Side-chain chemistry at a helical site on a CheY-like receiver domain

A surface that mixes exposed hydrocarbon with carboxylates poses a double problem: a binder gains by shielding the nonpolar groups from water, but pays for any charge it buries without a partner. The target here, a CheY chemotaxis protein or CheY-like receiver domain from Qipengyuania, presents such a surface, mostly along one helix. The variants compared below derive from a 65-residue helical minibinder. All structures and outcomes are computed predictions, and none is measured.

Target sequence: MSLSNRILIVDDEALIAFDFEMTLVDAGYDVLGPATSLDEALDMVSEETPRAAVLDIDLNARPVWPLARKLRESGTHIVFVSANLRHEELATEFKDEPRLDKPVCEGDLLKALNQGLAEQPAHCH

Starting binder: SAARRRRINRRKAEIRREIRKVHAEAGAHLARAARKGRDPTAKDDEFAREFERLKAEYRRLHRQL

Modelled complex:
């Protein structure tokens, strides 16, 4: 299964999801979504595996973990975002994935994405 | 052309600023309504329509690049 060139955004707050979209498209990335629920995101990734994903952890009463597991299995670079980074899964299951505290600085988001994507096939500079 | 791309990028930057302003105004309005025990619904609809309008314009401009 090959990875698409798109970056998935998942956040249940529509304005925050779109602010991430604007940040990524202005930096030259293509965006999948944004999705505002776990189920919507699962449907999207069943049809297309993104090269990276920006995942809010708490999606309107459901945690993102089922999606995160699926994406990691597929080789997607995951960046977690959250107002609360004290999830046990971040300390154990996802200890190696970057995490950013909300509100998210654009520079930190782009840096976290670029570091993981640089470990995949290189892009031209 | 380069001039067209610069015009589009200036408009996109303006839209980003306006979206953040709408968000800040909506948050302040919600907080004031909650303190006064008022229903914010009518003003929330106005903010939502403005957000959707700006979002659609941003996406349309990006497609032209």
């Amino acid at each position: 299964m090959s990875l698409s060139n798109r970056i998935l955004i998942v956040d249940d707050e529509a304005l925050i999801a779109f602010d991430f979209e604007m940040t990524l498209v202005d930096a030259g990335y293509d965006v999948l979504g944004p999705a505002t629920s776990l189920d919507e995101a699962l449907d999207m990734v069943s049809e297309e595996t993104p090269r990276a994903a920006v995942l809010d952890i708490d999606l309107n009463a459901r945690p993102v973990w089922p999606l995160a597991r699926k994406l990691r299995e597929s080789g997607t670079h995951i960046v977690f975002v959250s107002a609360n980074l004290r999830h046990e899964e971040l300390a154990t299951e996802f200890k190696d994935e970057p995490r950013l505290d909300k509100p998210v600085c654009e520079g930190d988001l782009l840096k976290a994405l670029n570091q993981g994507l640089a470990e995949q096939p290189a892009h031209c500079h | 052309s380069a001039a067209r791309r610069r015009r589009i990028n200036r408009r996109k930057a303006e839209i980003r600023r306006e979206i953040r302003k709408v968000h800040a105004e909506a948050g302040a309005h919600l907080a004031r309504a909650a303190r006064k025990g008022r229903d914010p619904t009518a003003k929330d609809d106005e903010f939502a329509r403005e957000f959707e309008r700006l979002k659609a314009e941003y996406r349309r401009l990006h497609r032209q690049l």

In the starting model, the binder's first helix brings Lys12, Arg16, Ile19, Arg20 and His23 to the target, and its second brings Phe51, Lys55, Tyr58, Arg59 and His62. Each round edits the best design so far, called the reference, and is judged against it.

Round 1 makes the edit Y58W in the second helix, and predicted affinity turns out higher. The binder's Tyr58 lies against target Phe18, Met22 and Val25, and hydrogen bonds to Asp26 and the Met22 backbone. Tryptophan touches the same residues without those hydrogen bonds. Elsewhere, binder Ile19 reaches target Leu15, while binder Arg16 loses its salt bridge to target Asp26. The broader ring plausibly covers enough nonpolar surface to outweigh the polar losses. Y58W is carried forward.

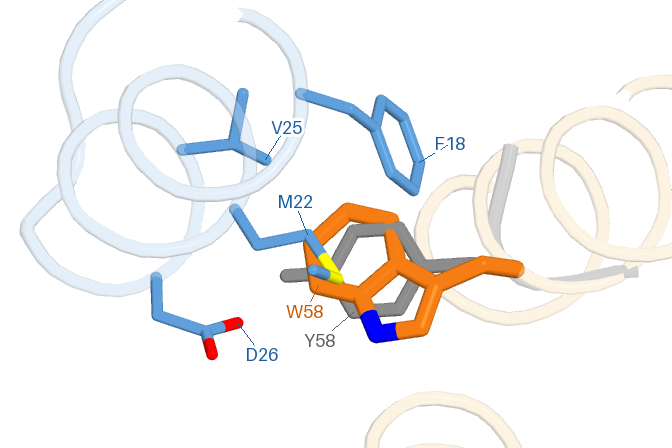
Y58W beside target Phe18, Met22, Val25 and Asp26, with the old side chain in gray, the new one in orange and target residues in blue. The close-ups each come from a single predicted structure, whose polar contacts are dashed; only those that persist from model to model count as bonds in the text.

Round 2 pairs I19A with R59K, and amounts to a predicted setback. In the binder's first helix, Ile19 rests on target Leu15 and Phe18, which alanine only grazes. Lysine at binder position 59 preserves the salt bridge to target Glu21 but lacks arginine's contact with Phe18. Both edits thin the nonpolar packing, so either could be responsible.

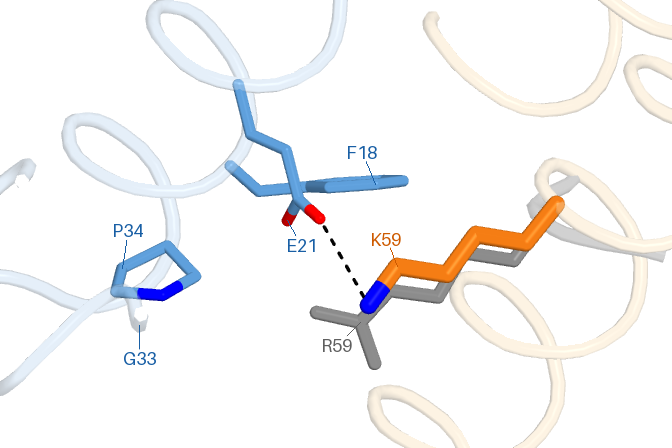
R59K with target Phe18, Glu21, Gly33 and Pro34.

Following W58N and R59Y in round 3, modelled binding is greatly reduced. In the reference, binder Trp58 spans target Phe18, Met22, Val25 and Asp26, and binder Arg59 pairs with target Glu21. The variant cannot be placed reliably, so its contacts are unknown. Trading a large ring for a small polar amide is a plausible cause, although the tyrosine may also contribute.

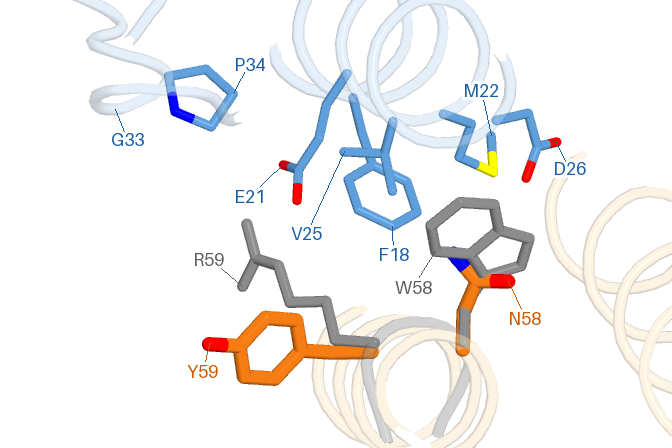
W58N and R59Y laid onto the earlier design's pose, near target Phe18, Glu21, Met22, Val25 and Asp26.

In round 4, R59P gives what is predicted to be a far poorer binder than the reference. The arginine's packing against target Phe18 and its salt bridge to Glu21 disappear, and proline makes no consistent contact in their place. Proline also lacks the amide hydrogen used in helical hydrogen bonding, so it may disturb the second helix.

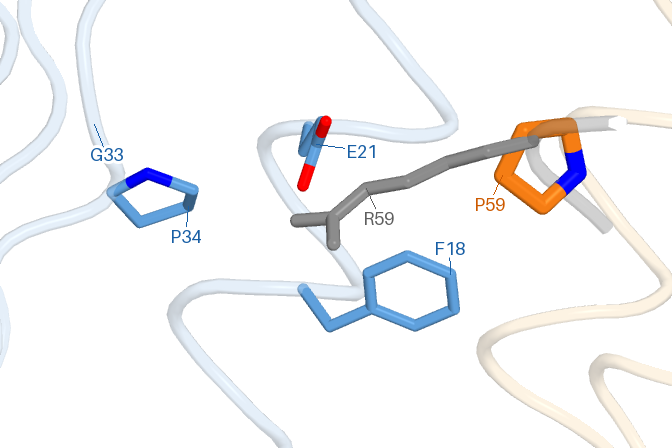
R59P beside target Phe18, Glu21, Gly33 and Pro34.

Predicted affinity following K55W, in round 5, turns out much lower. The binder's Lys55 leans on target Phe18 from the second helix, presumably through its methylene groups, whereas the tryptophan variant has no dependable docked arrangement. A rigid, bulky ring may not fit where a slender, flexible chain does, even beside an aromatic partner.

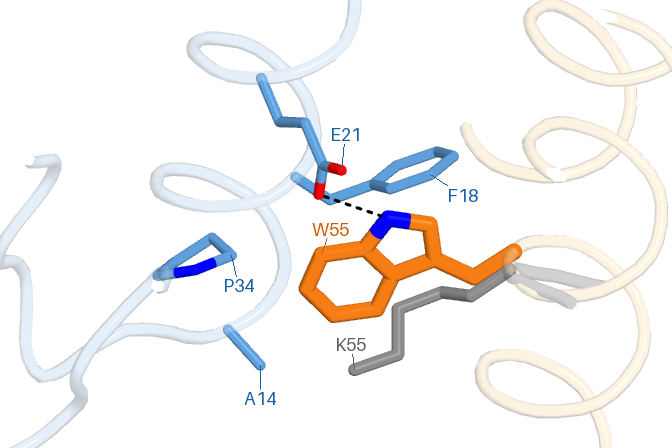
K55W with target Ala14, Phe18, Glu21 and Pro34.

Round 6 combines F51D and H62I, and the computed result is a large setback. These binder positions lie at opposite ends of the second helix's contact strip, with Phe51 on target Ala14, Leu15 and Phe18, and His62 on target Val25. No trustworthy complex emerges for the variant. Pressing a carboxylate against a nonpolar patch should be costly, but that effect cannot be separated from H62I.

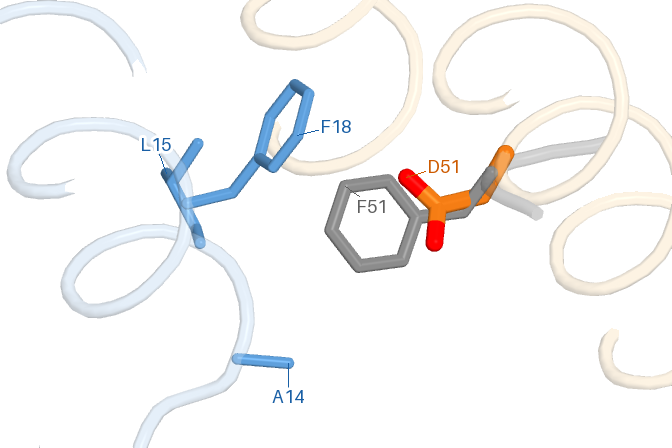
F51D with target Ala14, Leu15 and Phe18.

Following R59W in round 7, predicted binding is enhanced. The binder's Arg59 touches target Phe18 and forms a salt bridge with Glu21; tryptophan lies against both and extends to Val25. Binder His23 also gains contact with target Ile16. An exposed ion pair competes with water, which may explain why wider packing is worth more here. R59W joins Y58W in the reference.

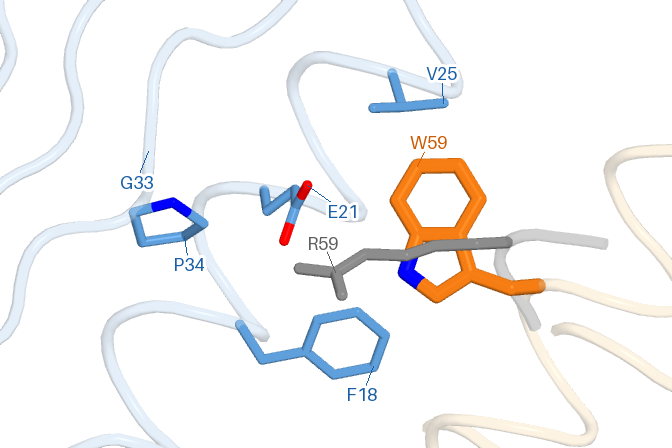
R59W among target Phe18, Glu21, Val25, Gly33 and Pro34.

In round 8, W59K yields a binder expected to be poorer than the reference. Lysine restores the salt bridge to target Glu21 and still touches Phe18, but does not reach Val25. This agrees with the arginine comparison: the position appears to benefit more from a broad ring than from a complementary charge.

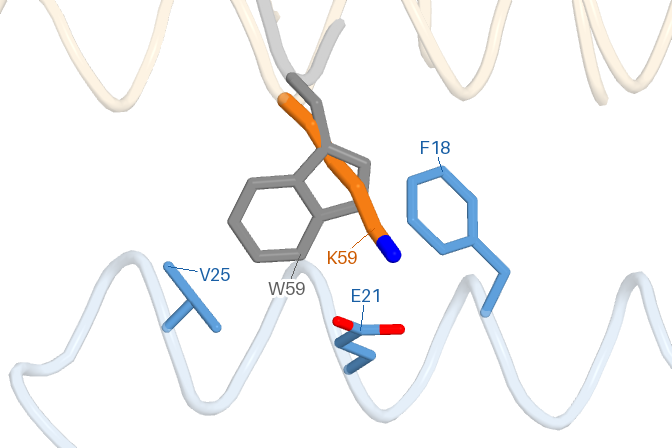
W59K with target Phe18, Glu21 and Val25.

Round 9 introduces R16E and K55L, and computed affinity turns out far lower. From the first helix, binder Arg16 forms salt bridges with target Asp19 and Glu106, hydrogen bonds to Thr23 and the Asp19 backbone, and lies along Met22. Binder Lys55 contacts target Phe18. The variant's placement is uncertain. Glutamate would probably be repelled by the acids that arginine pairs with, though the leucine may add its own penalty.

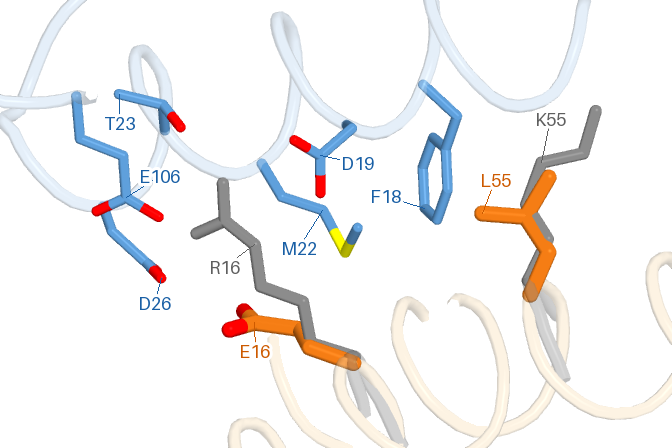
R16E and K55L laid onto the earlier design's pose, with target Phe18, Asp19, Met22, Thr23, Asp26 and Glu106.

Round 10 makes R16V alone, a severe setback in the prediction. Again the binder finds no convincing position on the target. Valine carries no repelling charge, but it cannot reproduce the salt bridges and hydrogen bonds to target Asp19, Thr23 and Glu106, and its branched side chain is less suited to a helix. Losing the arginine thus seems damaging even without charge reversal.

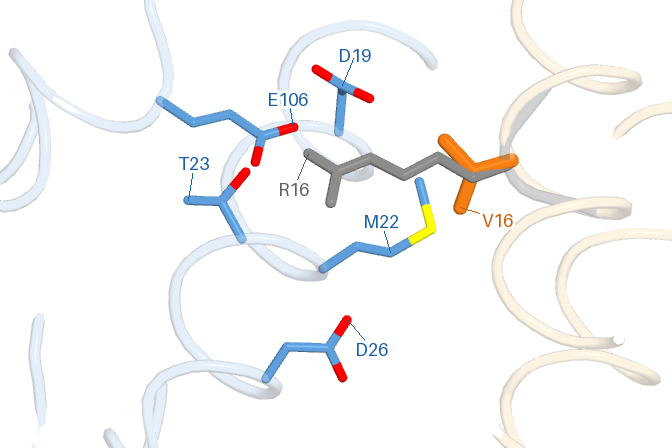
R16V laid onto the earlier design's pose, with target Asp19, Met22, Thr23, Asp26 and Glu106.

Following R20K and F51W in round 11, modelled binding is sharply reduced. Arg20, in the binder's first helix, bridges target Asp19 and Glu106, whereas lysine scarcely reaches Asp19. Tryptophan at binder position 51 retains the contacts with target Ala14, Leu15 and Phe18, and binder Arg16 regains its salt bridge to target Asp26. The visible loss suggests that arginine's reach and forked headgroup matter beyond its charge, but neither edit is tested alone.

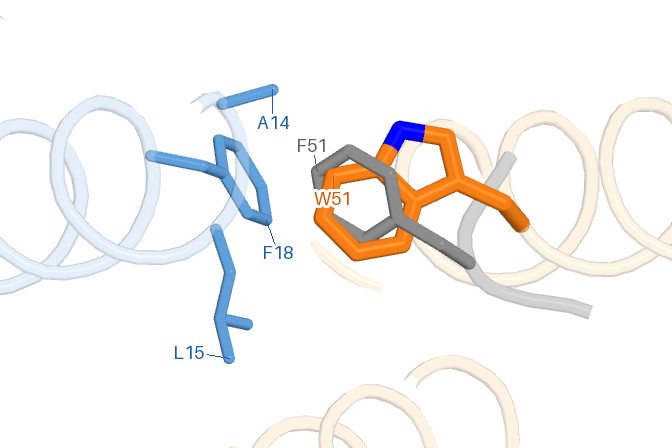
F51W beside target Ala14, Leu15 and Phe18.

In round 12, F51Y is predicted to make a poorer binder than the reference. Tyrosine keeps the phenylalanine's contacts with target Leu15 and Phe18 but loses Ala14. The only chemical difference is a hydroxyl, which may be hard to accommodate on this nonpolar patch and may displace the ring.

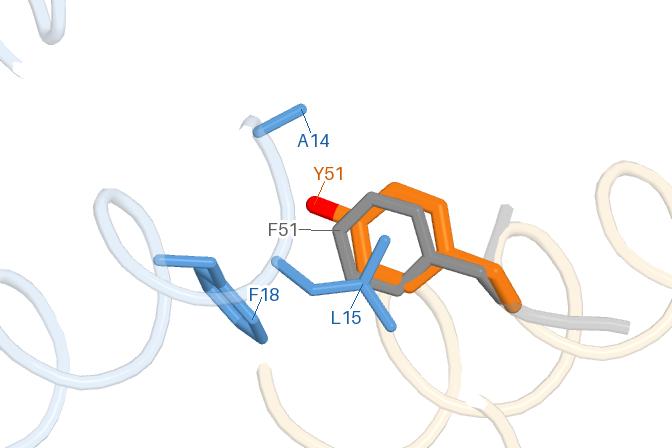
F51Y with target Ala14, Leu15 and Phe18.

Round 13 places H23I and A26R in the first helix, and predicted affinity turns out higher. Isoleucine touches target Leu15 and Ile16, as histidine does, but offers them a purely hydrocarbon surface. Binder Ala26 has no persistent contact, while arginine there forms a salt bridge with Glu13 in a target loop. The gain could come from the nonpolar match, the added ion pair or both, and the edits enter the reference together.

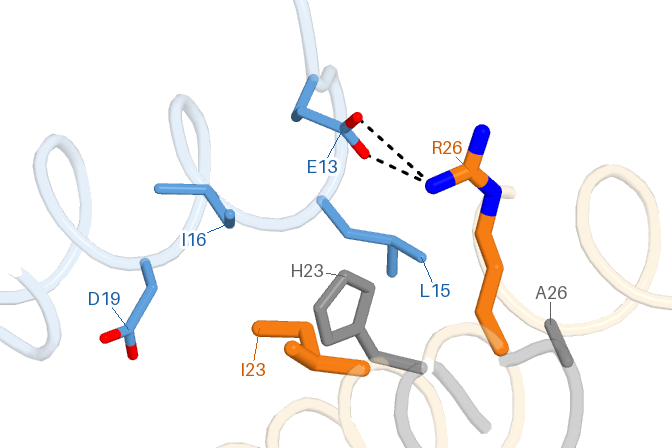
H23I and A26R with target Glu13, Leu15, Ile16 and Asp19.

The prediction for R20P, in round 14, is a large setback. The salt bridges to target Asp19 and Glu106 give way to a proline contact with Leu15. Nearby packing also suffers: binder Ile19 leaves target Met22, binder Val22 leaves target Leu15, and binder Ile23 leaves target Ile16. This spread suggests that proline distorts the first helix as well as removing a charge.

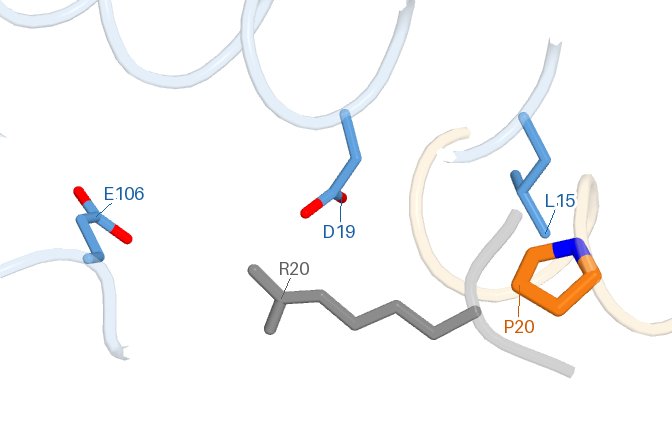
R20P with target Leu15, Asp19 and Glu106.

Following R20V and W59V in round 15, computed binding is greatly reduced, and the variant has no reliable bound geometry. Valine cannot replace binder Arg20 as a partner for target Asp19 and Glu106, and is probably too short to span target Phe18, Glu21 and Val25 as binder Trp59 does. Each edit's share of the loss is unresolved.

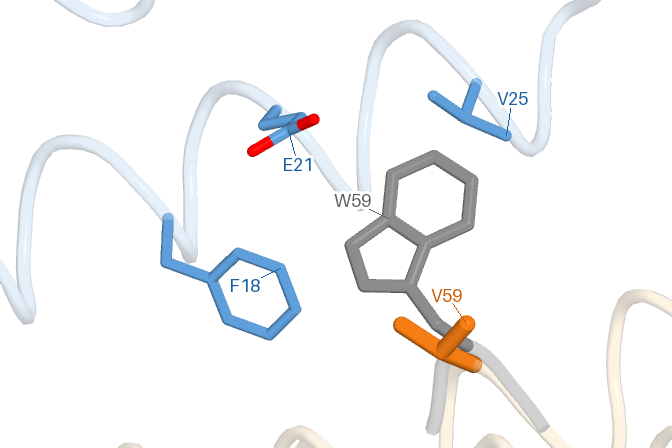
W59V with target Phe18, Glu21 and Val25.

In round 16, F51L gives a binder expected to be much poorer than the reference. Leucine keeps no stable hold on target Ala14, Leu15 or Phe18, and the binder shifts. Its Arg16 loses the bonds to target Thr23, Glu106 and the Asp19 backbone, and meets Phe18 and Asp26 instead, while its Arg20 gains contact with target Leu15. Hydrophobicity alone appears insufficient at position 51, where the phenyl ring's shape may help align the whole interface.

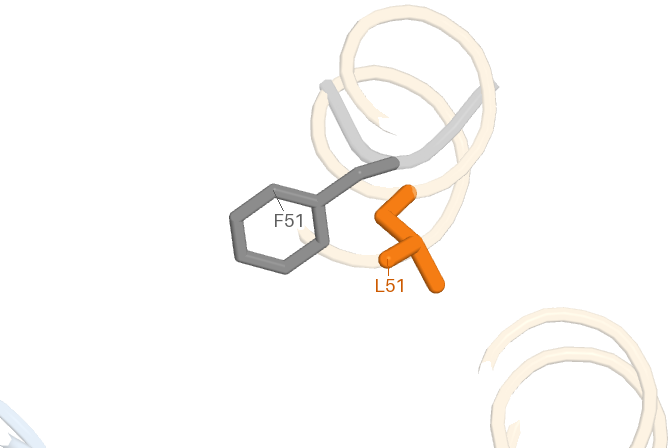
F51L, with the old binder laid onto the new pose.

Predicted affinity following V22A, in round 17, turns out essentially unchanged. Valine and alanine at this first-helix position both touch target Leu15, so the extra methyl groups seem to add little. The reference keeps valine.

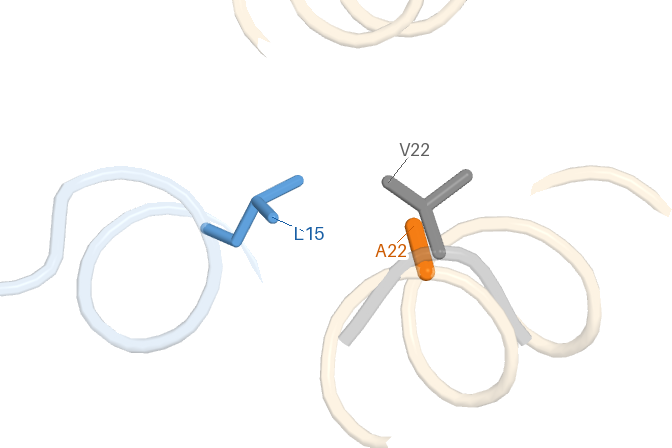
V22A beside target Leu15.

Round 18 makes the edit I19F, a predicted setback. Phenylalanine meets target Leu15, Phe18 and Met22, just as isoleucine does, so the contacts do not explain the difference. The flat, larger ring may fit this space less comfortably.

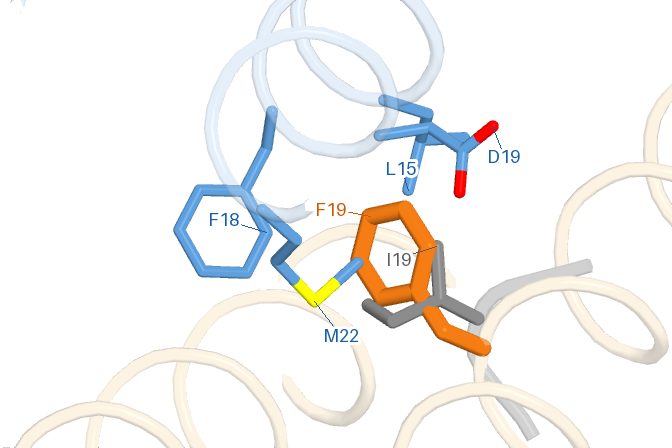
I19F with target Leu15, Phe18, Asp19 and Met22.

The best design of the series is the reference from round 13, which carries H23I, A26R, Y58W and R59W. It ranks far above the start in predicted binding, and its interface is modelled with confidence.

Final binder: SAARRRRINRRKAEIRREIRKVIAERGAHLARAARKGRDPTAKDDEFAREFERLKAEWWRLHRQL

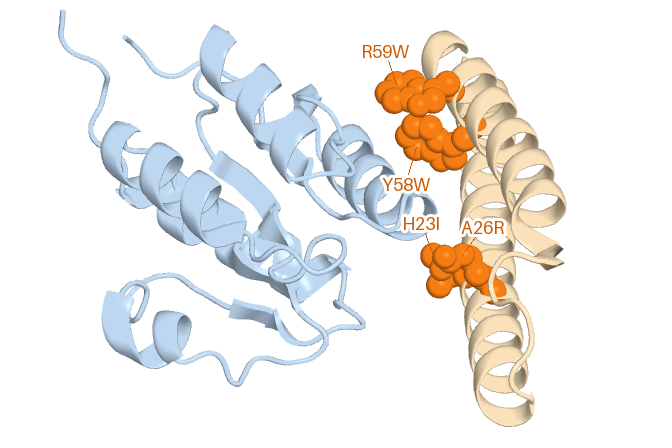
The whole final complex, with the target in pale blue, the binder in pale orange and the side chains that differ from the start as orange spheres.

The predictions favor a binder that covers the target's nonpolar stripe with closely fitted side chains. On the binder's second helix, this means phenylalanine at 51 against target Ala14, Leu15 and Phe18, and tryptophans at 58 and 59 that together cover target Phe18, Met22 and Val25, with lysine retained at binder position 55. On the first helix, isoleucines at 19 and 23 meet target Leu15 and its neighbors, while binder position 22 accepts valine or alanine.

Along the acidic border, the predictions favor arginines at binder positions 16 and 20, facing target Asp19 and Glu106. Binder Arg26 extends this pairing to target Glu13, although it and binder Ile23 are supported only as a pair. The changes to avoid are removing Arg16 or Arg20, placing proline within the contacting helices, substituting tyrosine or leucine at 51, and adding aromatic bulk at 19 or 55.